Scientist: The surface this nanobody covers is mostly loops, with a few strand residues, on a DUF551 domain-containing protein from Alcaligenaceae.

The target sequence is MSNWQPVTTNPPAAGQYEARIQMSEGRFLPIMVRYWDGTKWYSRTGRRYTGFGNCGDLSQQSWRPIPTDGGA

The starting binder is EVQLVESGGGLVQAGESLRLSCAASGSISRFHFLGWYRQPPGKQREGVAAIVDDDILYYAESVKGRFAISKANAKNTVYLQMNSLRPEDTAVYYCKVADSYGTYWGQGTQVTVSS

Predicted structure:
Amino acid sequence: MSNWQPVTTNPPAAGQYEARIQMSEGRFLPIMVRYWDGTKWYSRTGRRYTGFGNCGDLSQQSWRPIPTDGGA
Amino acid sequence: EVQLVESGGGLVQAGESLRLSCAASGSISRFHFLGWYRQPPGKQREGVAAIVDDDILYYAESVKGRFAISKANAKNTVYLQMNSLRPEDTAVYYCKVADSYGTYWGQGTQVTVSS
Repeated sequence: MSNWQPVTTNPPAAGQYEARIQMSEGRFLPIMVRYWDGTKWYSRTGRRYTGFGNCGDLSQQSWRPIPTDGGA
Repeated sequence: EVQLVESGGGLVQAGESLRLSCAASGSISRFHFLGWYRQPPGKQREGVAAIVDDDILYYAESVKGRFAISKANAKNTVYLQMNSLRPEDTAVYYCKVADSYGTYWGQGTQVTVSS
């Protein structure tokens, strides 16, 4: 929880990140994986445009580095 | 502008079922987020269920196994099937959808579950 960054802060590099959407106080969607291409967010593989980071209430959307496989 | 009209609420007994509908004035296929929220009496509005990007499903722990969110693109409608209703499910239920232009809320429909 403490290592989550708001989607209004860009990731440092293109790549995959863990992503989370808050539904309401204390209620979060399952952690998902999204791809940051340097400018927009996409599905895990980068093949499909998604809503995460691009629409909806951005103040309730966060990302963090993947703990075990950051694509290095 | 998108208009959302909820229906299907009402007064039911514990253990009964209701199906809520949220009809959109336009195509729902453009929305990346489709969700149901509820506001119990005297409490903050809370998330109940959601479909995100047509492949991610969310349910609040208190409703898992009892509620099911679905949609019918041909009817531009989002549904919430609510089974085995309990008095604590009493709330005003709202649908919410979101696209790249914004988020849109319905006006709400009252669900009251008596013991």

How should I read the variants?

Colleague: Each is compared with the baseline, the best design up to that point. All structures and outcomes are computed predictions, and real binding may differ. Numbering runs sequentially along each chain, without an antibody scheme.

Scientist: What does tyrosine in place of Asp99 do in the binder's CDR3?

Colleague: The aspartate only grazes target Cys55 and Gly56. The variant ranks about level, so the baseline stays. Tyrosine finds no steady contact, which probably explains why its ring adds nothing.

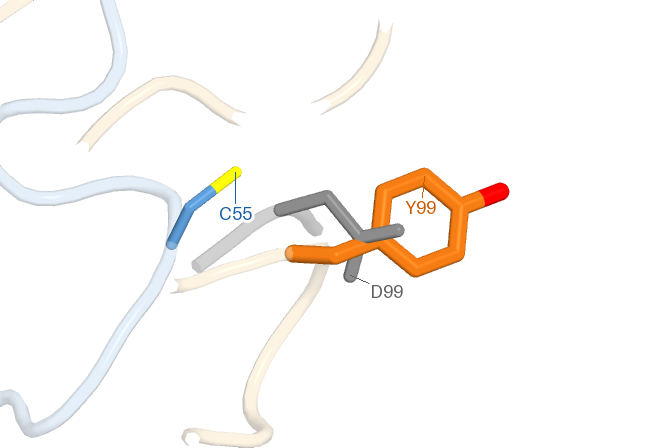
Tyrosine in place of Asp99 near target Cys55, with the old side chain gray, the new one orange and the target blue. Throughout, dashed lines are the polar contacts of just the one model drawn; the discussion ignores those that don't recur across predictions.

Scientist: What about lysine in place of Arg30 in CDR1, with glutamate in place of Asp54 in CDR2?

Colleague: Neither original residue touches the target steadily. The pair ranks lower, and the binder cannot be placed with confidence. Both charges are preserved, and the contacts don't explain the drop.

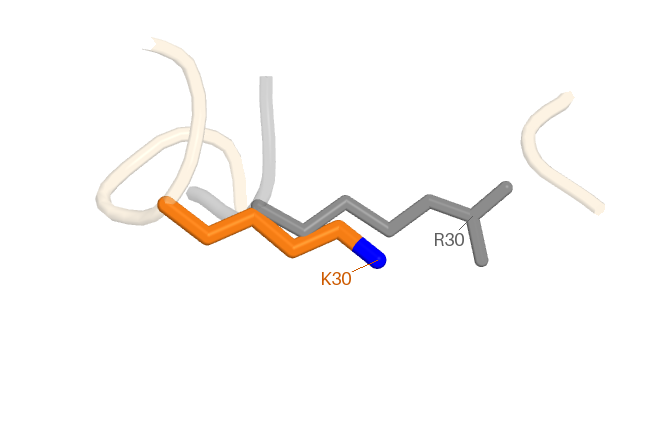
Lysine in place of Arg30, with no target residue close enough to draw.

Scientist: And glutamate in place of Tyr58, in CDR2?

Colleague: That tyrosine lies against target Met23, Phe28 and Leu29. With glutamate the design ranks lower and has no reliable placement. A charged carboxylate is probably a poor substitute for a broad ring on this greasy patch.

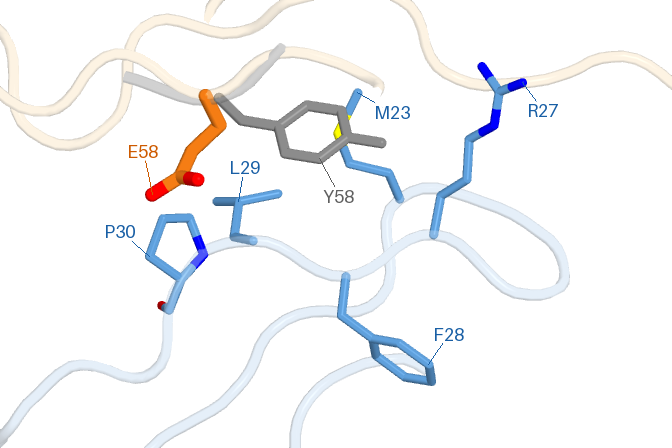
Glutamate in place of Tyr58, overlaid on the baseline pose beside target Met23, Phe28 and Leu29.

Scientist: Suppose CDR2 has serine in place of Asp55 and leucine in place of Ile56.

Colleague: Asp55 forms a salt bridge with target Arg48, while Ile56 rests on target Pro30 and Met32. This variant ranks lower, its position uncertain. Either the lost charge or the shifted branching could be responsible.

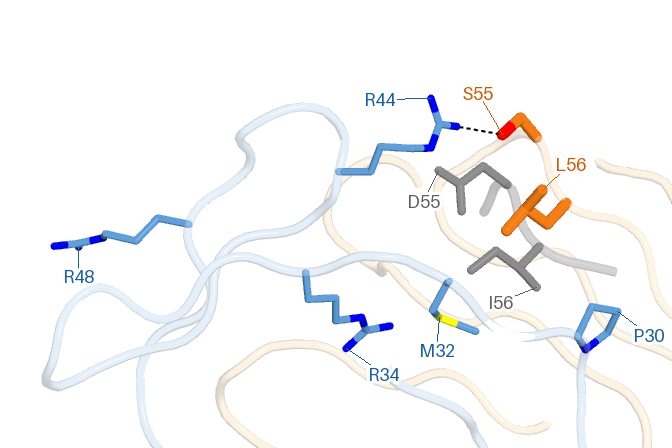
Serine in place of Asp55 and leucine in place of Ile56, near target Pro30, Met32 and Arg48.

Scientist: How does threonine in place of Phe33 fare?

Colleague: This CDR1 ring contacts target Met23. Threonine ranks lower, with no dependable arrangement of the complex. It may be too short to cover the methionine as phenylalanine does.

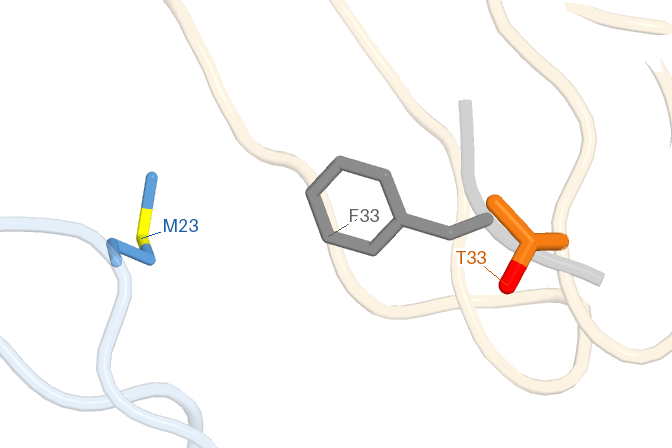
Threonine in place of Phe33, beside target Met23.

Scientist: What happens with asparagine in place of Asp53?

Colleague: From CDR2, the aspartate makes a salt bridge to target Arg34, touches target Thr50 and hydrogen-bonds to the backbone of target Gly51. The variant ranks lower and its docking is unclear. Asparagine is similar in size but neutral, so the charge probably matters.

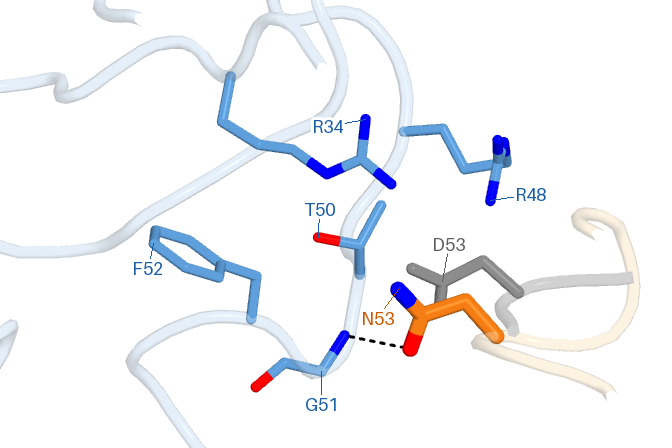
Asparagine in place of Asp53, near target Arg34, Thr50 and Gly51.

Scientist: And serine in place of Phe33, together with leucine in place of Tyr58?

Colleague: Both rings touch target Met23, and the tyrosine also meets target Phe28 and Leu29. The combination ranks lower, without a trustworthy pose. Less aromatic cover around the methionine is a plausible cause, though the edits' shares can't be separated.

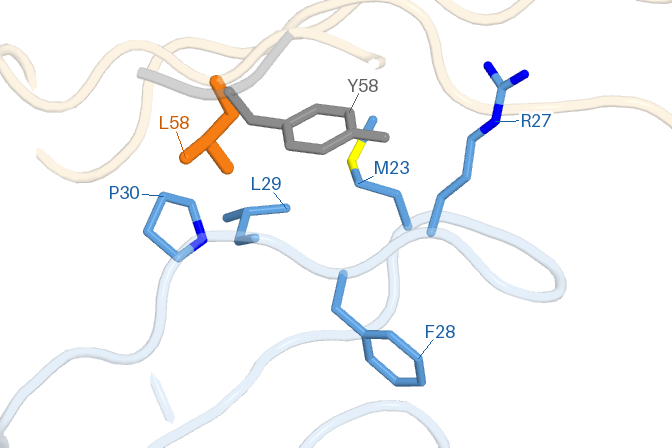
Leucine in place of Tyr58, laid onto the baseline pose near target Met23, Phe28 and Leu29.

Scientist: What about valine in place of Tyr58, alone?

Colleague: This replaces the ring lying across target Met23, Phe28 and Leu29. Valine ranks lower and leaves the placement unresolved. Being hydrophobic seems insufficient here, perhaps because a short, branched side chain can't span the patch.

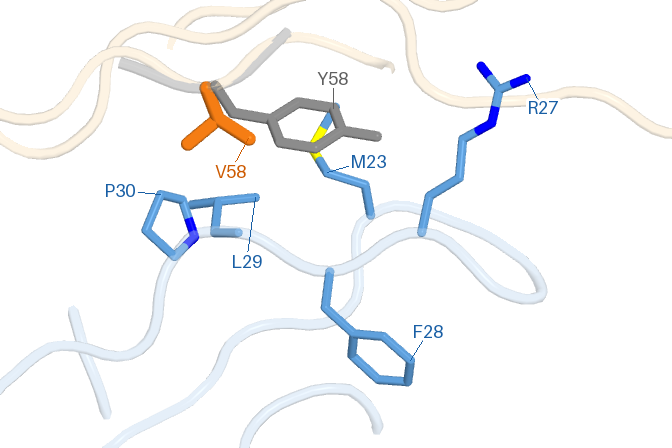
Valine in place of Tyr58, superimposed on the baseline pose by target Met23, Phe28 and Leu29.

Scientist: Take lysine in place of Tyr58, with threonine in place of Ser100.

Colleague: The tyrosine covers that same patch, while Ser100 in CDR3 just brushes target Asn54 and Cys55. The design ranks lower, and no convincing complex emerges. Trading the ring for a charge is the likelier cause, although the threonine isn't tested alone.

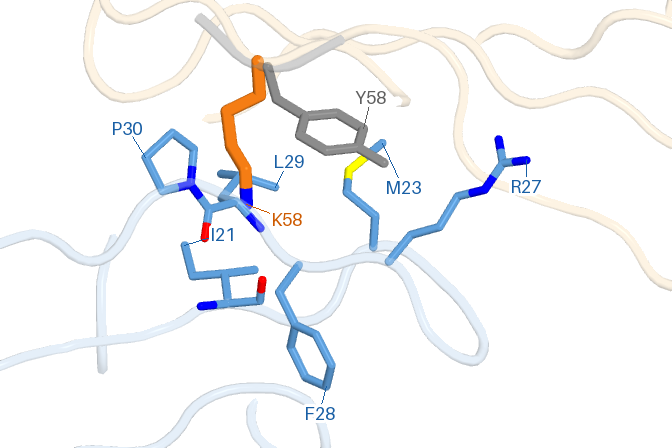
Lysine in place of Tyr58, overlaid on the baseline pose near target Ile21, Met23, Phe28 and Leu29.

Scientist: How about histidine in place of Tyr58?

Colleague: One ring replaces another at the contact with target Met23, Phe28 and Leu29. Histidine ranks lower, with an uncertain pose. Its smaller, more polar ring presumably can't reproduce the tyrosine's fit.

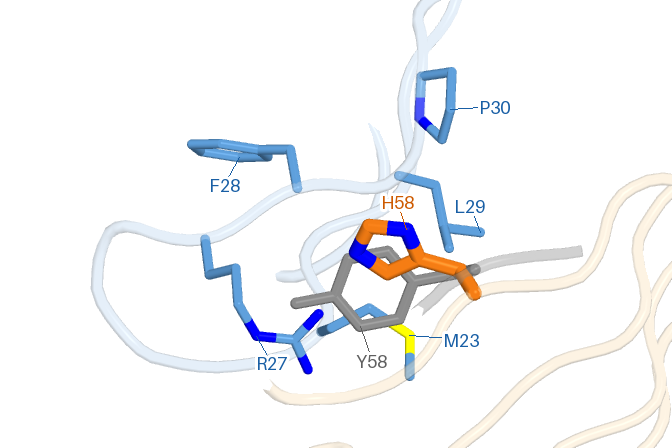
Histidine in place of Tyr58, beside target Met23, Phe28 and Leu29.

Scientist: What does glycine in place of Val52 do?

Colleague: This CDR2 valine leans on target Leu29. The glycine variant ranks lower and can't be positioned reliably. Removing the side chain likely sacrifices a hydrophobic contact and may loosen the loop.

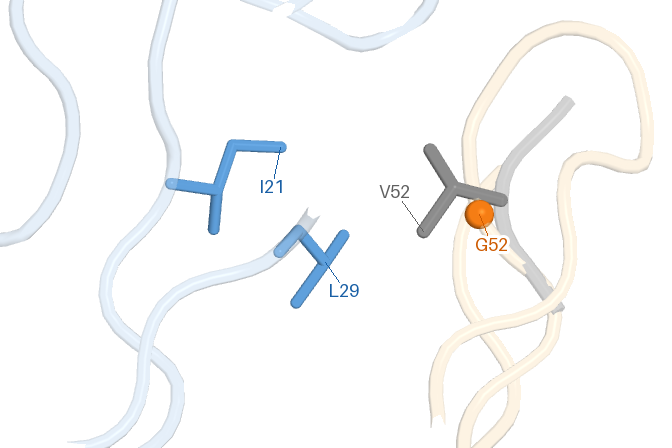
Glycine in place of Val52, laid onto the baseline pose near target Ile21 and Leu29.

Scientist: And tyrosine in place of Ala98, in CDR3?

Colleague: The alanine hardly reaches target Gly56. This variant ranks higher and becomes the baseline. Tyr98 settles against target Cys55 and Gly56, and elsewhere binder Asp53 gains a backbone hydrogen bond with target Arg48. The larger side chain probably bridges a gap that alanine leaves open.

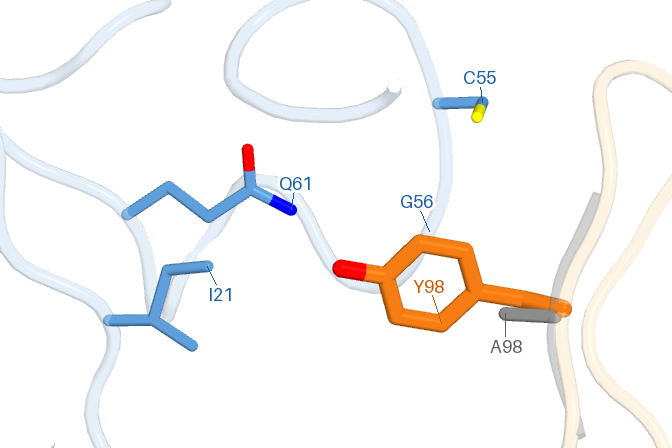
Tyrosine in place of Ala98, among target Ile21, Cys55, Gly56 and Gln61.

Scientist: What about proline in place of His32, with phenylalanine in place of Val52?

Colleague: His32, in CDR1, touches target Tyr49, Thr50, Gly51 and Cys55, and hydrogen-bonds to that glycine's backbone. Val52 meets target Leu29. The pair ranks far higher, and both edits join Tyr98 in the baseline.

Binder Phe52 now reaches Ile21, Leu29, Met32, Gly51 and Phe52 of the target. Pro32 keeps contact with target Tyr49, Gly51 and Cys55, without the hydrogen bond. Binder Asp53 gains a hydrogen bond to target Thr50, while both it and binder Asp55 lose their links to target Arg48. The new ring plausibly fills a hydrophobic hollow, and proline may stiffen CDR1, but neither edit can take the credit alone.

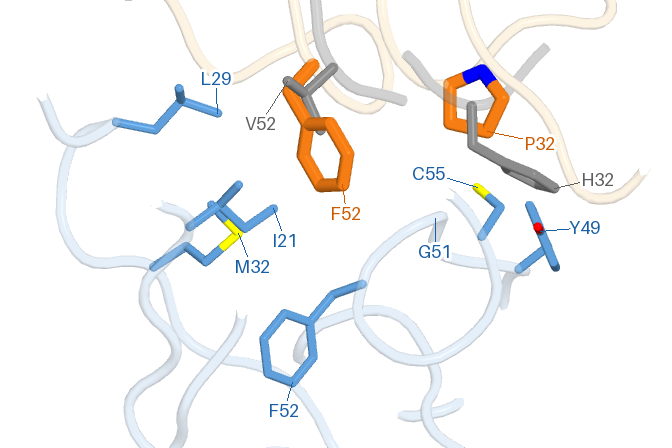
Proline in place of His32 and phenylalanine in place of Val52, with target Ile21, Leu29, Met32, Tyr49 and Cys55.

Scientist: Suppose the binder has tryptophan in place of Phe52 and phenylalanine in place of Tyr58.

Colleague: Binder Phe52 occupies the hollow by target Ile21, Leu29 and Met32, and Tyr58 now touches target Met23 and Arg27 through Pro30. The result ranks far lower, with no credible placement. Tryptophan may be too bulky, the tyrosine's hydroxyl may matter, or both.

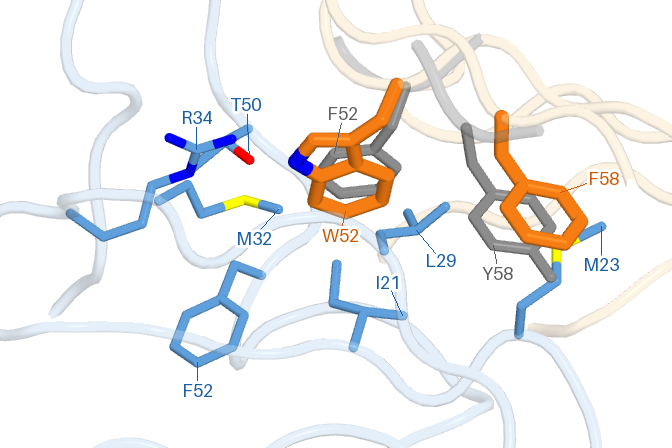
Tryptophan in place of binder Phe52 and phenylalanine in place of Tyr58, near target Ile21, Met23, Leu29 and Met32.

Scientist: And tyrosine in place of binder Phe52, with histidine in place of Asp53?

Colleague: The phenylalanine sits in that hollow, and the aspartate engages target Arg34, Thr50 and Gly51. Together the edits rank far lower. Tyr52 still touches target Ile21, Leu29 and Met32, and hydrogen-bonds to the target backbone at Thr50 and Phe52. His53 touches target Thr50 and bonds to the backbone of target Tyr49. However, the salt bridge to target Arg34 is gone, and binder Pro32 loses target Tyr49 and Cys55. The new hydrogen bonds apparently don't repay those losses.

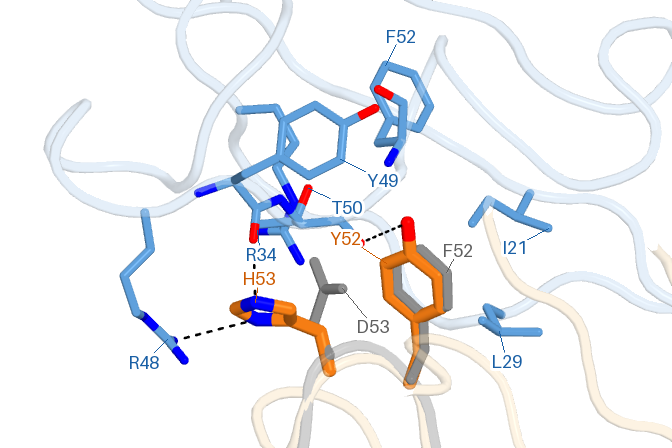
Tyrosine in place of binder Phe52 and histidine in place of Asp53, near target Arg34, Tyr49, Thr50 and Phe52.

Scientist: What comes of isoleucine in place of Pro32 and arginine in place of Tyr98?

Colleague: The proline contacts target Tyr49, Gly51 and Cys55, and the tyrosine contacts target Cys55 and Gly56. This design ranks far lower. Ile32 meets target Gly53 instead, and Arg98 meets target Cys55 and Asp57. Binder Asp53 and Asp55 pick up target Arg44, but Asp53 loses target Thr50 and binder Phe52 loses target Gly51. Such scattered changes suggest that the pair shifts the binder into a poorer fit.

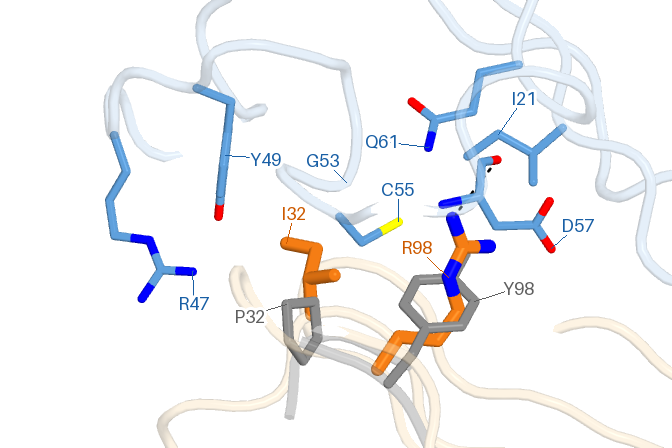
Isoleucine in place of Pro32 and arginine in place of Tyr98, with target Tyr49, Gly53, Cys55 and Asp57.

Scientist: How does valine in place of Ser100 compare?

Colleague: The serine skims target Tyr49, Asn54 and Cys55. The ranking is essentially unchanged, so the baseline keeps serine. Valine does rest against target Cys55, but that contact seems too minor to matter.

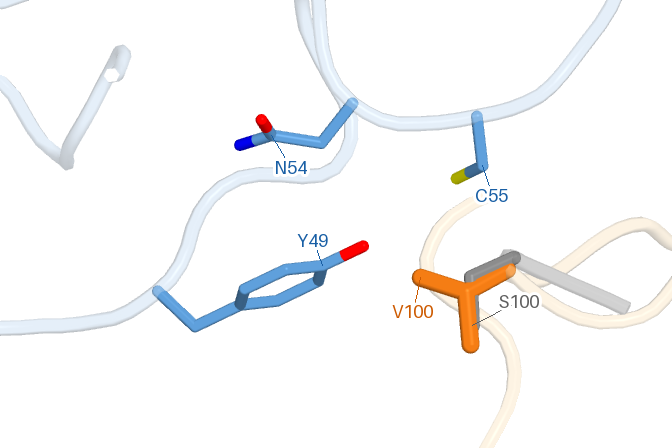
Valine in place of Ser100, beside target Tyr49, Asn54 and Cys55.

Scientist: What about tyrosine in place of both Phe33 and Asp55?

Colleague: In this baseline, Phe33 has only glancing contact with target Met23, as does Asp55 with target Arg34. The variant ranks far lower, and its pose is doubtful. Crowding or lost charge could contribute, but such faint contacts don't explain so large a fall.

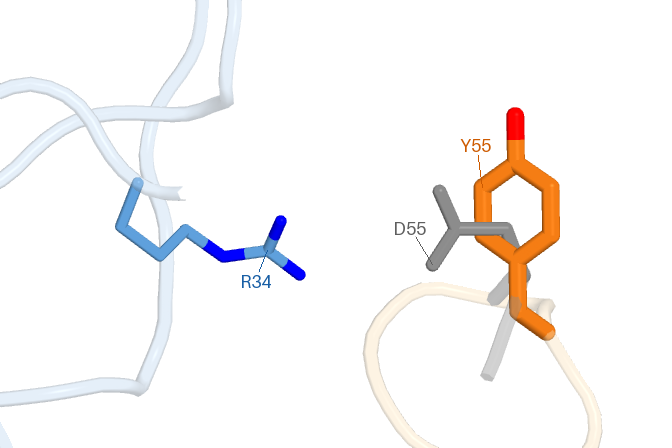
Tyrosine in place of Asp55, overlaid on the baseline pose near target Arg34.

Scientist: And arginine in place of Ile56, with glycine in place of Asp99?

Colleague: Ile56 lies on target Pro30 and Met32, while Asp99 lightly touches target Cys55 and Gly56. This pair ranks far lower and gives no settled complex. Arginine would bring positive charge onto a hydrophobic spot near target Arg34, and glycine may loosen CDR3, so either could contribute.

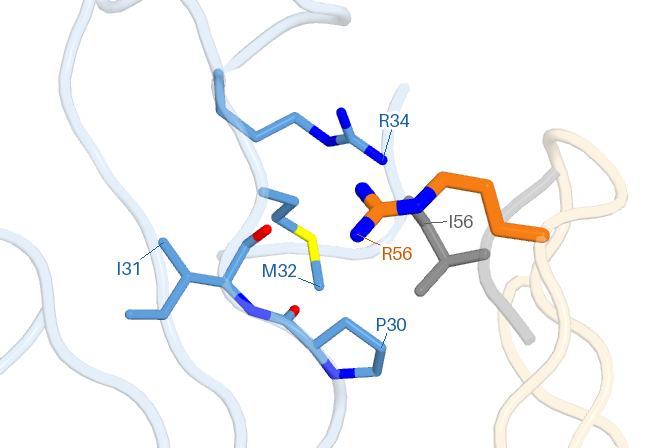
Arginine in place of Ile56, laid onto the baseline pose by target Pro30, Met32 and Arg34.

Scientist: Which design comes out best overall?

Colleague: The one with proline in place of His32, phenylalanine in place of Val52 and tyrosine in place of Ala98. It ranks far higher than the start, and its interface is predicted with confidence.

Its sequence is EVQLVESGGGLVQAGESLRLSCAASGSISRFPFLGWYRQPPGKQREGVAAIFDDDILYYAESVKGRFAISKANAKNTVYLQMNSLRPEDTAVYYCKVYDSYGTYWGQGTQVTVSS

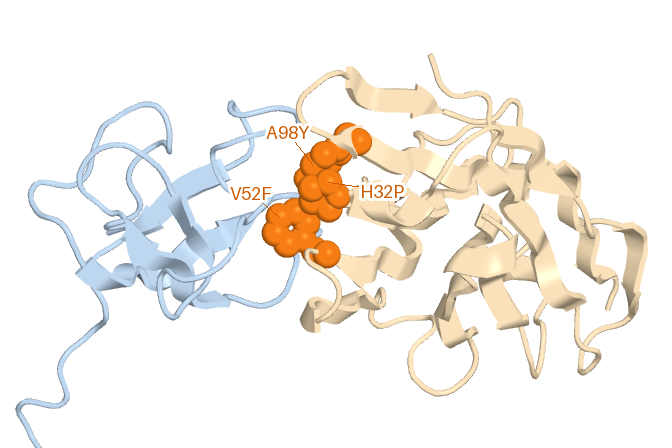
The whole final complex, with the target pale blue, the binder pale orange and the side chains that differ from the start as orange spheres.

Scientist: So what does this target want from a binder?

Colleague: The predictions favor a largely hydrophobic CDR2 face with a well-placed negative charge. Binder Phe52 fills the hollow around target Ile21, Leu29 and Met32, Ile56 covers target Pro30 and Met32, and Tyr58 spans the target loop from Met23 to Pro30. Binder Asp53 supplies the charge, pairing with target Arg34 and hydrogen-bonding to target Thr50 and Gly51.

Around target Cys55, they favor a large ring at binder position 98 and, at least alongside binder Phe52, a compact proline at 32. The framework also makes contacts, though no edit tests them: binder Tyr37 meets target Met23, as does Ala50 of CDR2, Glu46 pairs with target Arg27, and the backbone of Gly47 bonds to target Ser24 and Arg27.

On the binder, the predictions disfavor neutralizing Asp53, putting smaller or charged residues at 58, stripping the side chain from 52, or shrinking Phe33. Larger or more polar rings at 52 and replacements for Ile56 also look risky, though that evidence comes only from paired edits.